# Fitting a minibinder to a tetratricopeptide repeat protein

Our target is a tetratricopeptide repeat protein from the bdelloid rotifers, Bdelloidea, or possibly one domain of it. The site is largely helical, with exposed hydrophobic side chains bordered by polar and charged ones.

Here is the target: MEQYRHALAIELKAPYPNQQKIATRYMNMGDLLRQLGRFDEARKSVKTALKIELDILPPTHPDLAKTHGHLFDICHSMSDYPTALEHAKESFRIAQKSHAANHFRIATAHNNVAAALDKLERHKEALKEAEKAVEIGRHTYPLGHPEMRVLENSLNALRWKISQLVDNG

And here is our starting binder, 80 residues long: SNAEIKEELEEEYDDVMEQFKKLQRKKKEEMEDEEEDEDEDDDDDDENSENKEKKKEFDEAVNYYAKKALKLMEELEELQ

Predicted starting complex, target first:
Amino acid sequence: MEQYRHALAIELKAPYPNQQKIATRYMNMGDLLRQLGRFDEARKSVKTALKIELDILPPTHPDLAKTHGHLFDICHSMSDYPTALEHAKESFRIAQKSHAANHFRIATAHNNVAAALDKLERHKEALKEAEKAVEIGRHTYPLGHPEMRVLENSLNALRWKISQLVDNG
Amino acid sequence: SNAEIKEELEEEYDDVMEQFKKLQRKKKEEMEDEEEDEDEDDDDDDENSENKEKKKEFDEAVNYYAKKALKLMEELEELQ
């Protein structure tokens, strides 16, 4: 009776709700551990979530791009910028296959690539990626969206840093 | 019963986790500009001091909920 209506509503969702719930908890643990500075444990938790997701999601599923975004955040917090760059690029690759060209995840992926490149002192490459993020964001976000402000501020900070490097050097 | 305790802890964990994510989003929305400027020597002392205090307040609030959520998760694992 009401159980059948609830079962039908669940059937319109993902086919593996328990494994998705477990993966979400590992993702949440990763965020908590990263916030507390426990980066190695955070990375292990999110990698566990990724492993579960790969077992139940198609390889182009947008959740995989999101999970690589979390691994980017953790590796970037660890100052492991080469590995952070790899995760940002993987997030971008998956987002391109999962979404239209002007999707917010593609903009986020470009901005993450820019952040990693900047830390690797590849500032001109970082500027190009930040410009792409802003361009895509302008086609994706409505006026005044907070995420658009994030993208523009990242670009402006990069422009400022590059101008300071030229002036000082 | 342990099952009832576990369910109550899971509900509390979900509530705490929601608060943690809400504060993280609010911090990101209000502080993202200044986080990218923190790695630079900036002469905006008055504005910089105000943003540092605001960032500290967000960090303290986010860390409180993060520690609480992690403790609840550890308690849930002990009931497994």

The binder presents two helices. From the first, Met17 and Phe20 rest on target Leu32, while Glu29 reaches a separate patch around target Pro146. From the second, Ala66, Lys67, Ala69, Leu70 and Met73 cover target Met29, Leu32, Leu33 and Leu36.

Every structure and outcome you will meet is computed, and none is measured. Each candidate is built on the best design so far, which I call the baseline, and compared with it.

## 1. p.Glu74Gly

We begin in the binder's second helix, where Glu74 has no steady contact with the target. With p.Glu74Gly, predicted binding is greatly diminished.

The candidate has no reliable docked pose, and the contacts don't explain why. Target Arg38 is nearby, so the glutamate may supply a longer-range electrostatic attraction. We keep the baseline.

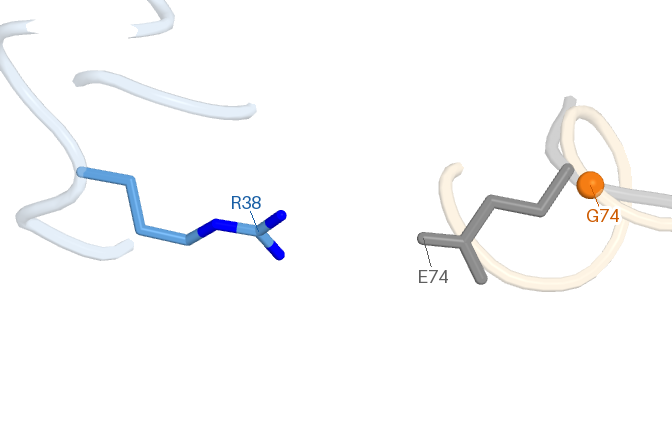
The p.Glu74Gly variant is laid onto the earlier pose near target Arg38, with the old side chain gray, the new one orange and target residues blue. These views use one predicted model apiece and draw its polar contacts as dashes; a bond that most other predictions lack is treated as absent in the text.

## 2. p.Glu74Lys

Now the same glutamate, with no lasting partner on the target, becomes positively charged. Assuming the binder acquires p.Glu74Lys, the complex is expected to be far less stable.

Again no convincing pose emerges. Lysine suits a helix well, so glycine's flexibility cannot account for both results. Both substitutions remove a negative charge, which I suspect is what matters. Glu74 stays.

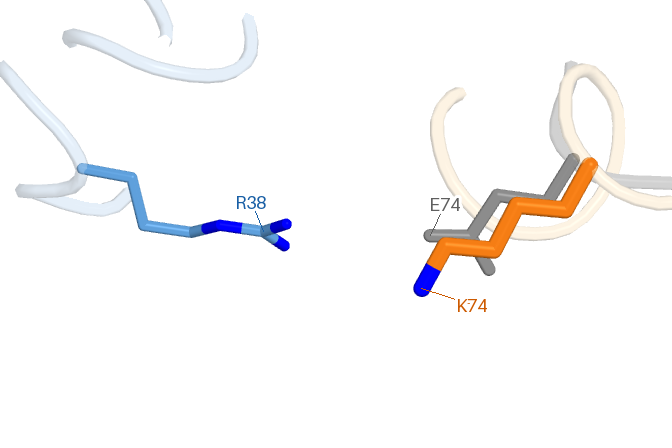
Here p.Glu74Lys is superimposed on the earlier pose, beside target Arg38.

## 3. p.Glu29Asp

In the binder's first helix, Glu29 lies against target Pro146 and makes a backbone hydrogen bond with target Arg149. Compared with the baseline, p.Glu29Asp is predicted to reduce affinity sharply.

The binder finds no dependable placement. Aspartate keeps the charge, but it is one methylene shorter and less comfortable in a helix, so packing or local geometry probably suffers. We retain the glutamate.

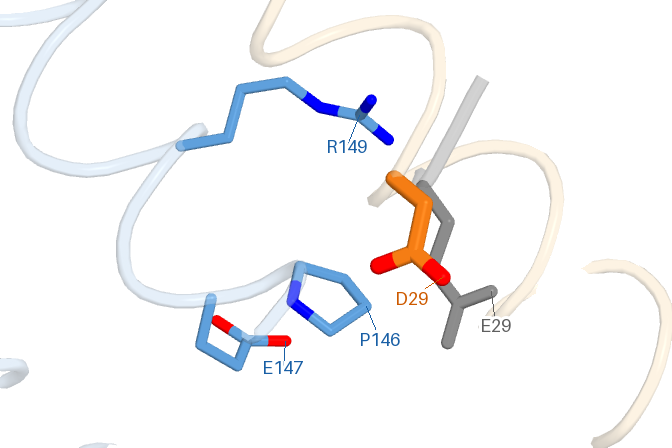
The p.Glu29Asp variant is overlaid on the earlier pose with target Pro146, Glu147 and Arg149.

## 4. p.Glu40Thr

Glu40 sits in the binder's acidic loop and holds no steady contact with the target. In the prediction, p.Glu40Thr makes binding essentially no different.

Threonine finds no partner either. One charge among so many, away from the interface, seems dispensable, and the baseline stands.

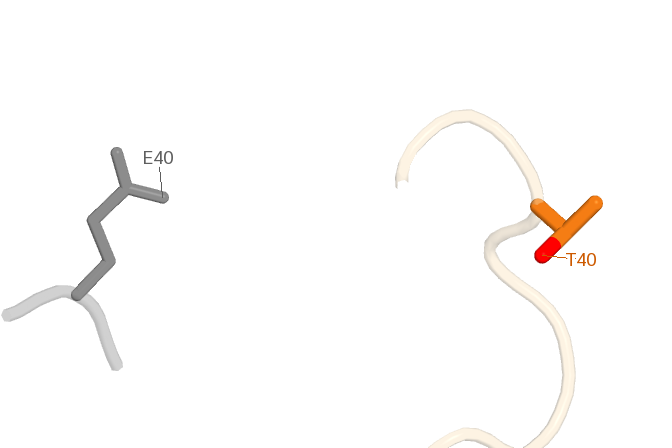
For p.Glu40Thr, the old binder is laid onto the new pose, with no target residue close enough to draw.

## 5. p.Asp33Gln

Asp33, late in the binder's first helix, also lacks a regular target contact. My guess, going by the computation, is that p.Asp33Gln leaves binding about unchanged.

The pose shifts, but the neutral glutamine picks up no steady contact, which may be why little is gained or lost. We don't carry it forward.

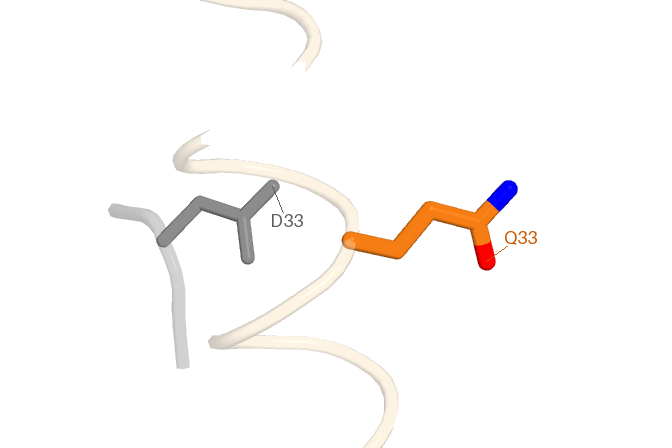
This view of p.Asp33Gln places the old binder on the new pose, with no target residue near enough to show.

## 6. p.Glu32Ile

Next door is binder Glu32, likewise without a consistent hold on the target. The predicted binding call for p.Glu32Ile is a gain.

Yet isoleucine makes no steady contact here either, so the contacts offer no explanation. Perhaps replacing an acid with a hydrocarbon eases repulsion within this very acidic stretch. This candidate becomes the baseline.

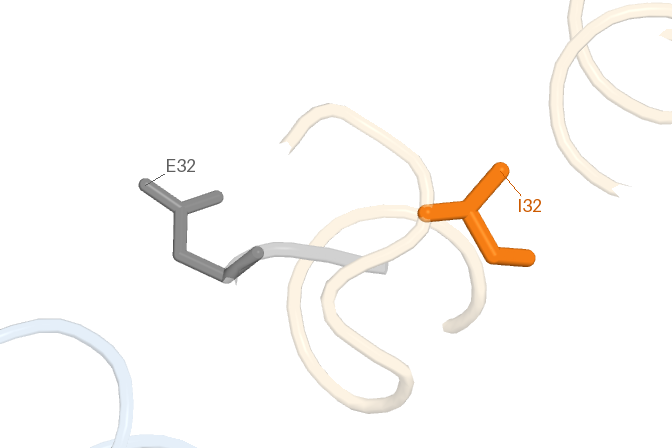
The old binder is superimposed on the new pose at p.Glu32Ile, where no target residue is within drawing range.

## 7. p.Glu29Pro

We return to binder Glu29, which in the current baseline leans on target Pro146. With p.Glu29Pro, modelled binding is severely diminished.

No credible pose remains. Proline lacks the backbone hydrogen that a helix needs, and cannot reach as glutamate does. Together with the aspartate result, this suggests that the position needs length and good helical geometry. Glu29 stays.

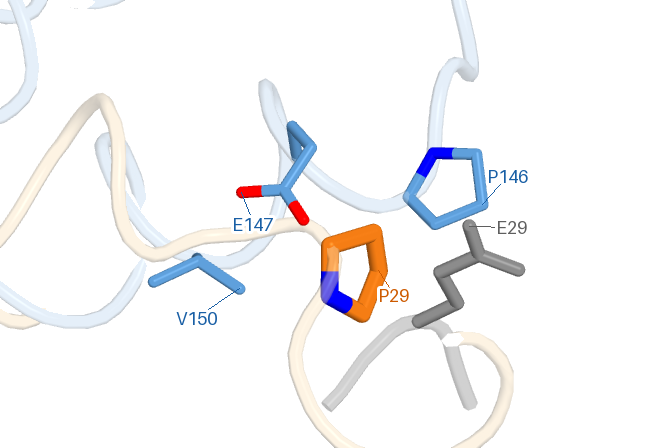
The p.Glu29Pro variant is set onto the earlier pose beside target Pro146, Glu147 and Val150.

## 8. p.Val62Ala

On the binder's second helix, Val62 packs against target Gln35. Assuming the binder takes on p.Val62Ala, the complex is predicted to be more stable.

Alanine touches the same glutamine, so the contacts don't reveal the source of the gain. A subtle adjustment in how the helix sits is possible. Ala62 joins Ile32 in the baseline.

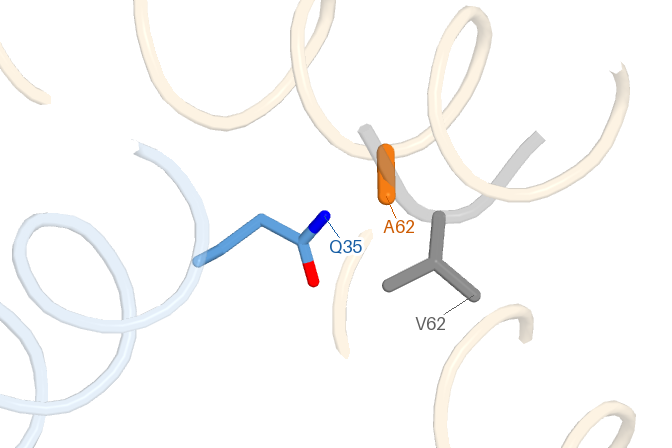
This close-up shows p.Val62Ala next to target Gln35.

## 9. p.Asp59Asn

One helical turn earlier, binder Asp59 only grazes target Gln35. Relative to the baseline, p.Asp59Asn is predicted to roughly preserve affinity.

The new amide hydrogen-bonds to Gln35, and binder Ala66 now touches that residue too, but binder Met73 loses its contact with target Asn28. These changes may cancel: an extra hydrogen bond need not improve the whole interface. The baseline is unchanged.

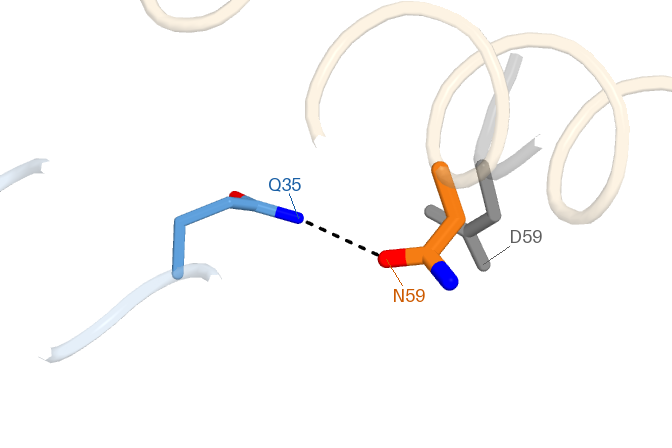
Here p.Asp59Asn appears alongside target Gln35.

## 10. p.Lys21Tyr, p.Asp59Asn and p.Ala62Ile

This candidate combines three substitutions. In the first helix, binder Lys21 hydrogen-bonds to target Asn28; in the second, Asp59 skims target Gln35 and Ala62 rests on it. Together, p.Lys21Tyr, p.Asp59Asn and p.Ala62Ile make predicted binding stronger.

Tyr21 packs against and hydrogen-bonds to both Asn28 and Asp31 of the target, a natural use of a broad ring tipped with a hydroxyl. Asn59 only brushes Gln35, while Ile62 maintains the packing there. Farther away, binder Ile32 now settles onto target Pro146, Arg149 and Val150.

The tyrosine is a tempting explanation, but we cannot assign the credit, and Asn59 alone made little difference. All three enter the baseline.

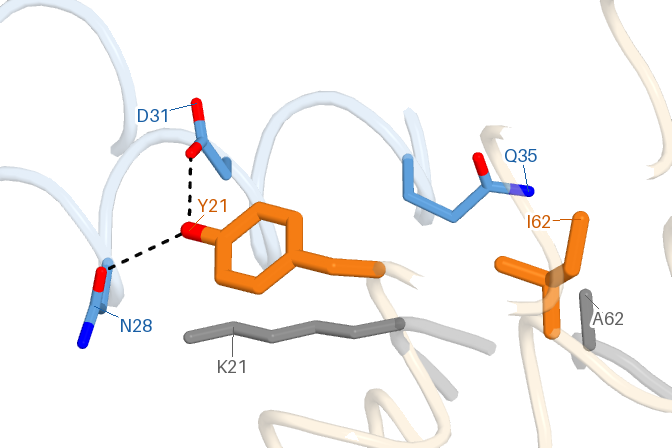
The substitutions p.Lys21Tyr and p.Ala62Ile are shown with target Asn28, Asp31 and Gln35.

## 11. p.Ala66His

Binder Ala66, in the second helix, nestles against target Leu32 and Leu36. From the modelling, my guess is that p.Ala66His weakens binding drastically.

The candidate has no well-defined pose. A methyl group lets the helix approach these leucines closely, whereas a larger, polar ring probably holds the surfaces apart. We keep alanine.

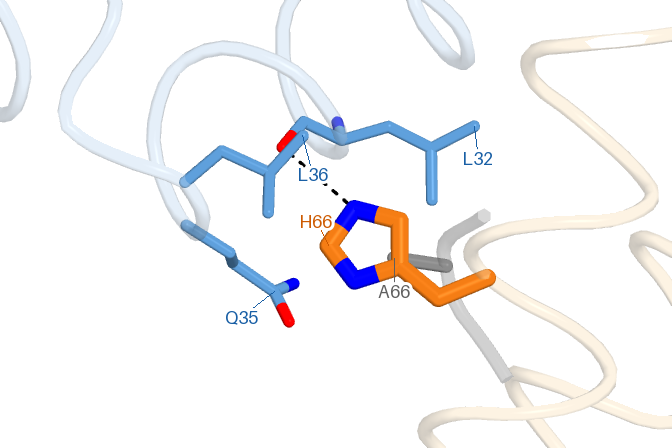
This view shows p.Ala66His among target Leu32, Gln35 and Leu36.

## 12. p.Glu10Asp, p.Asn63Trp and p.Leu76Glu

Binder Glu10, in the first helix, just reaches target Lys21. In the second, Asn63 hydrogen-bonds to target Gln35 and packs against target Leu36, while Leu76 lightly touches target Arg25. The computed binding call for p.Glu10Asp, p.Asn63Trp and p.Leu76Glu together is a heavy loss.

No trustworthy pose survives. Tryptophan could crowd the space that asparagine occupies, but the shortened acid at 10 or the new charge at 76 could also contribute. We cannot separate them, and none is kept.

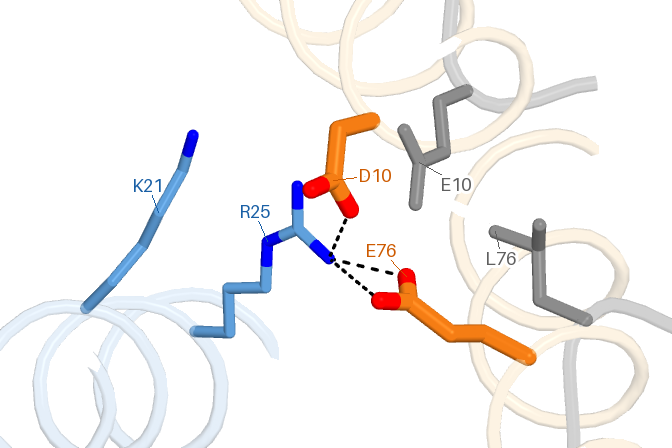
The substitutions p.Glu10Asp and p.Leu76Glu are drawn with target Lys21 and Arg25.

## 13. p.Asp39Leu

Back in the binder's loop, Asp39 has no persistent target contact. With p.Asp39Leu, predicted binding is more or less preserved.

Leucine stays clear of the target too. Binder Ile32 loses a backbone hydrogen bond with target Asn153, apparently at little cost. A hydrophobic side chain seems to offer nothing without a surface to meet, so the baseline stands.

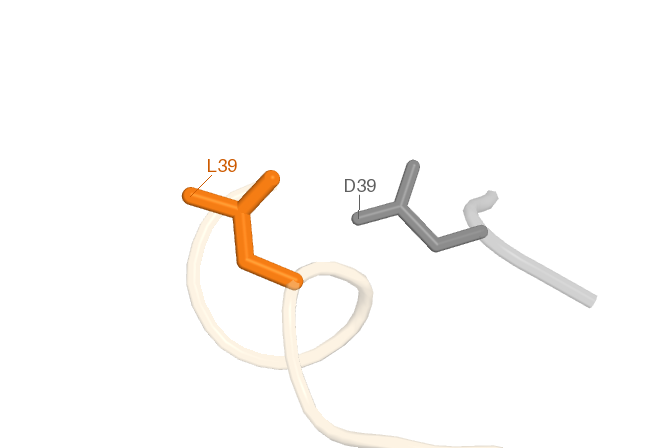
At p.Asp39Leu, the old binder is overlaid on the new pose, with the target too distant to draw.

## 14. p.Asn63Leu

Now binder Asn63, with its hydrogen bond to target Gln35 and its packing on target Leu36, changes alone. Should the binder acquire p.Asn63Leu, the modelled complex will be much less stable.

Leucine touches both residues, but its side chain cannot hydrogen-bond. Elsewhere, binder Met31 gains contact with target Arg149, and binder Leu70 with target Leu36, while binder Ile32 comes away from target Pro146, Arg149 and Val150.

I infer that the small amide helps align the whole binder, which would also fit the tryptophan-containing candidate. Asn63 stays.

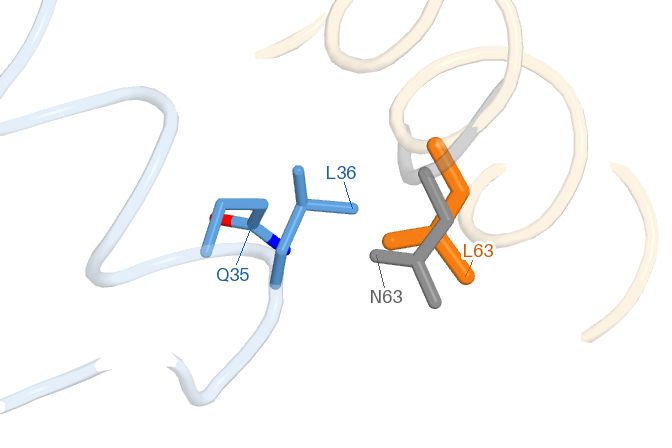
Here p.Asn63Leu sits against target Gln35 and Leu36.

## 15. p.Gln24Lys

Gln24, in the binder's first helix, hydrogen-bonds to target Gln35. Against the baseline, p.Gln24Lys is expected to leave affinity about where it is.

The hydrogen bond disappears, and lysine brings its positive charge close to target Arg34. Both sound costly, but a flexible side chain with access to water may soften the penalty. We stay with glutamine.

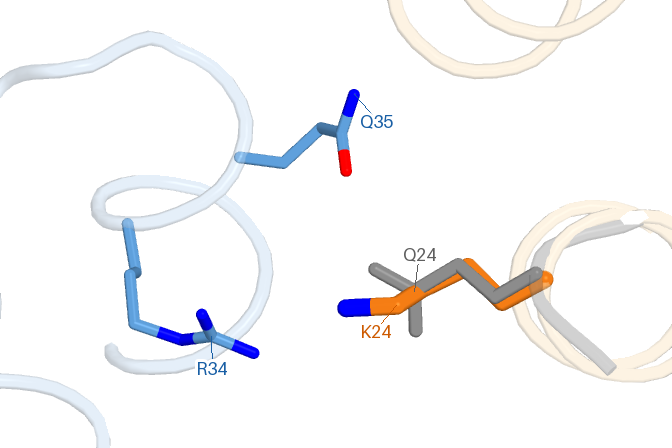
This close-up shows p.Gln24Lys near target Arg34 and Gln35.

## 16. p.Phe20Asn, p.Ala66Gly and p.Ala69Arg

Binder Phe20, in the first helix, covers target Asp31, Leu32 and Gln35. In the second, Ala66 meets target Leu32 and Leu36, and Ala69 also meets Leu32. Combined, p.Phe20Asn, p.Ala66Gly and p.Ala69Arg make predicted binding far weaker.

The binder no longer docks convincingly. Around one target leucine, we have removed an aromatic ring, stripped a methyl group and introduced a bulky charge. Any of these could be responsible, and none is carried forward.

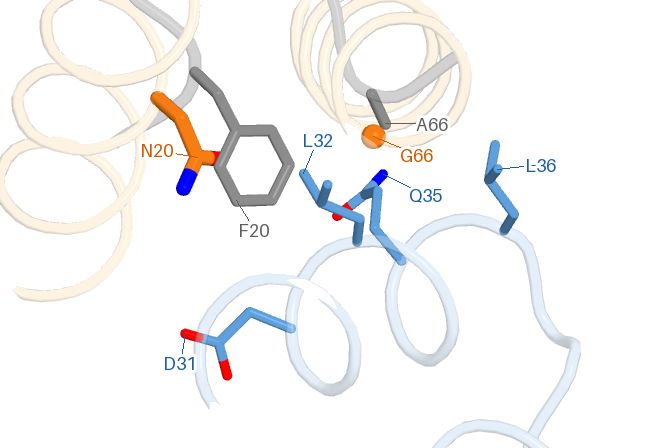
The substitutions p.Phe20Asn and p.Ala66Gly are laid onto the earlier pose with target Asp31, Leu32, Gln35 and Leu36.

## What this target wants

The best design overall is candidate 10, which differs from the start by p.Lys21Tyr, p.Glu32Ile, p.Asp59Asn and p.Val62Ile. It is predicted to bind far better than the starting design, with a confidently modelled interface.

Its sequence is: SNAEIKEELEEEYDDVMEQFYKLQRKKKEEMIDEEEDEDEDDDDDDENSENKEKKKEFNEAINYYAKKALKLMEELEELQ

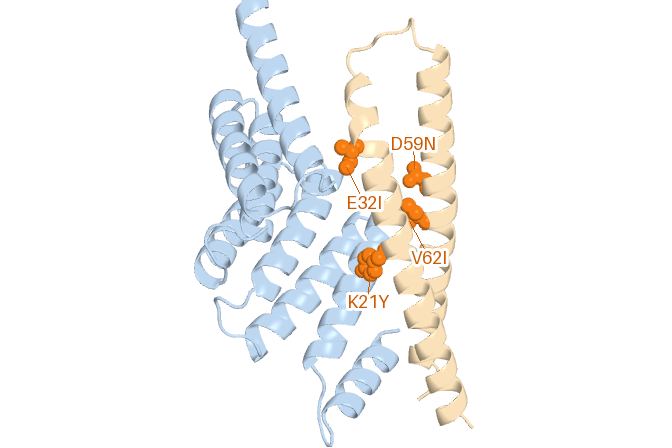
The whole final complex shows the target in pale blue and the binder in pale orange, with side chains that differ from the start as orange spheres.

The predictions favor a close hydrophobic fit over target Met29, Leu32, Leu33 and Leu36. Binder Met17, Phe20, Leu70 and Met73 supply the larger side chains, while alanines at 66 and 69 appear to permit close approach.

Around that core, they favor well-placed polar groups, especially binder Asn63 against target Gln35. Binder Tyr21 pairs with target Asn28 and Asp31, though its benefit is never isolated. Position 62 accommodates alanine or, in combination, isoleucine.

At the other patch, the favored design has binder Glu29 on target Pro146 and binder Ile32 across target Pro146, Arg149 and Val150. Salt bridges flank them, from binder Lys28 to target Glu147 and from binder Asp33 to target Arg149.

The predictions argue against shortening or kinking the binder at Glu29, putting a bulky ring at 66, making 63 hydrophobic, or replacing Glu74 despite its lack of steady contacts. The substitutions tried at 24, 33, 39 and 40 matter little. Above all, the models favor keeping the target's leucines snugly covered and the binder's hydrogen bond from Asn63 intact.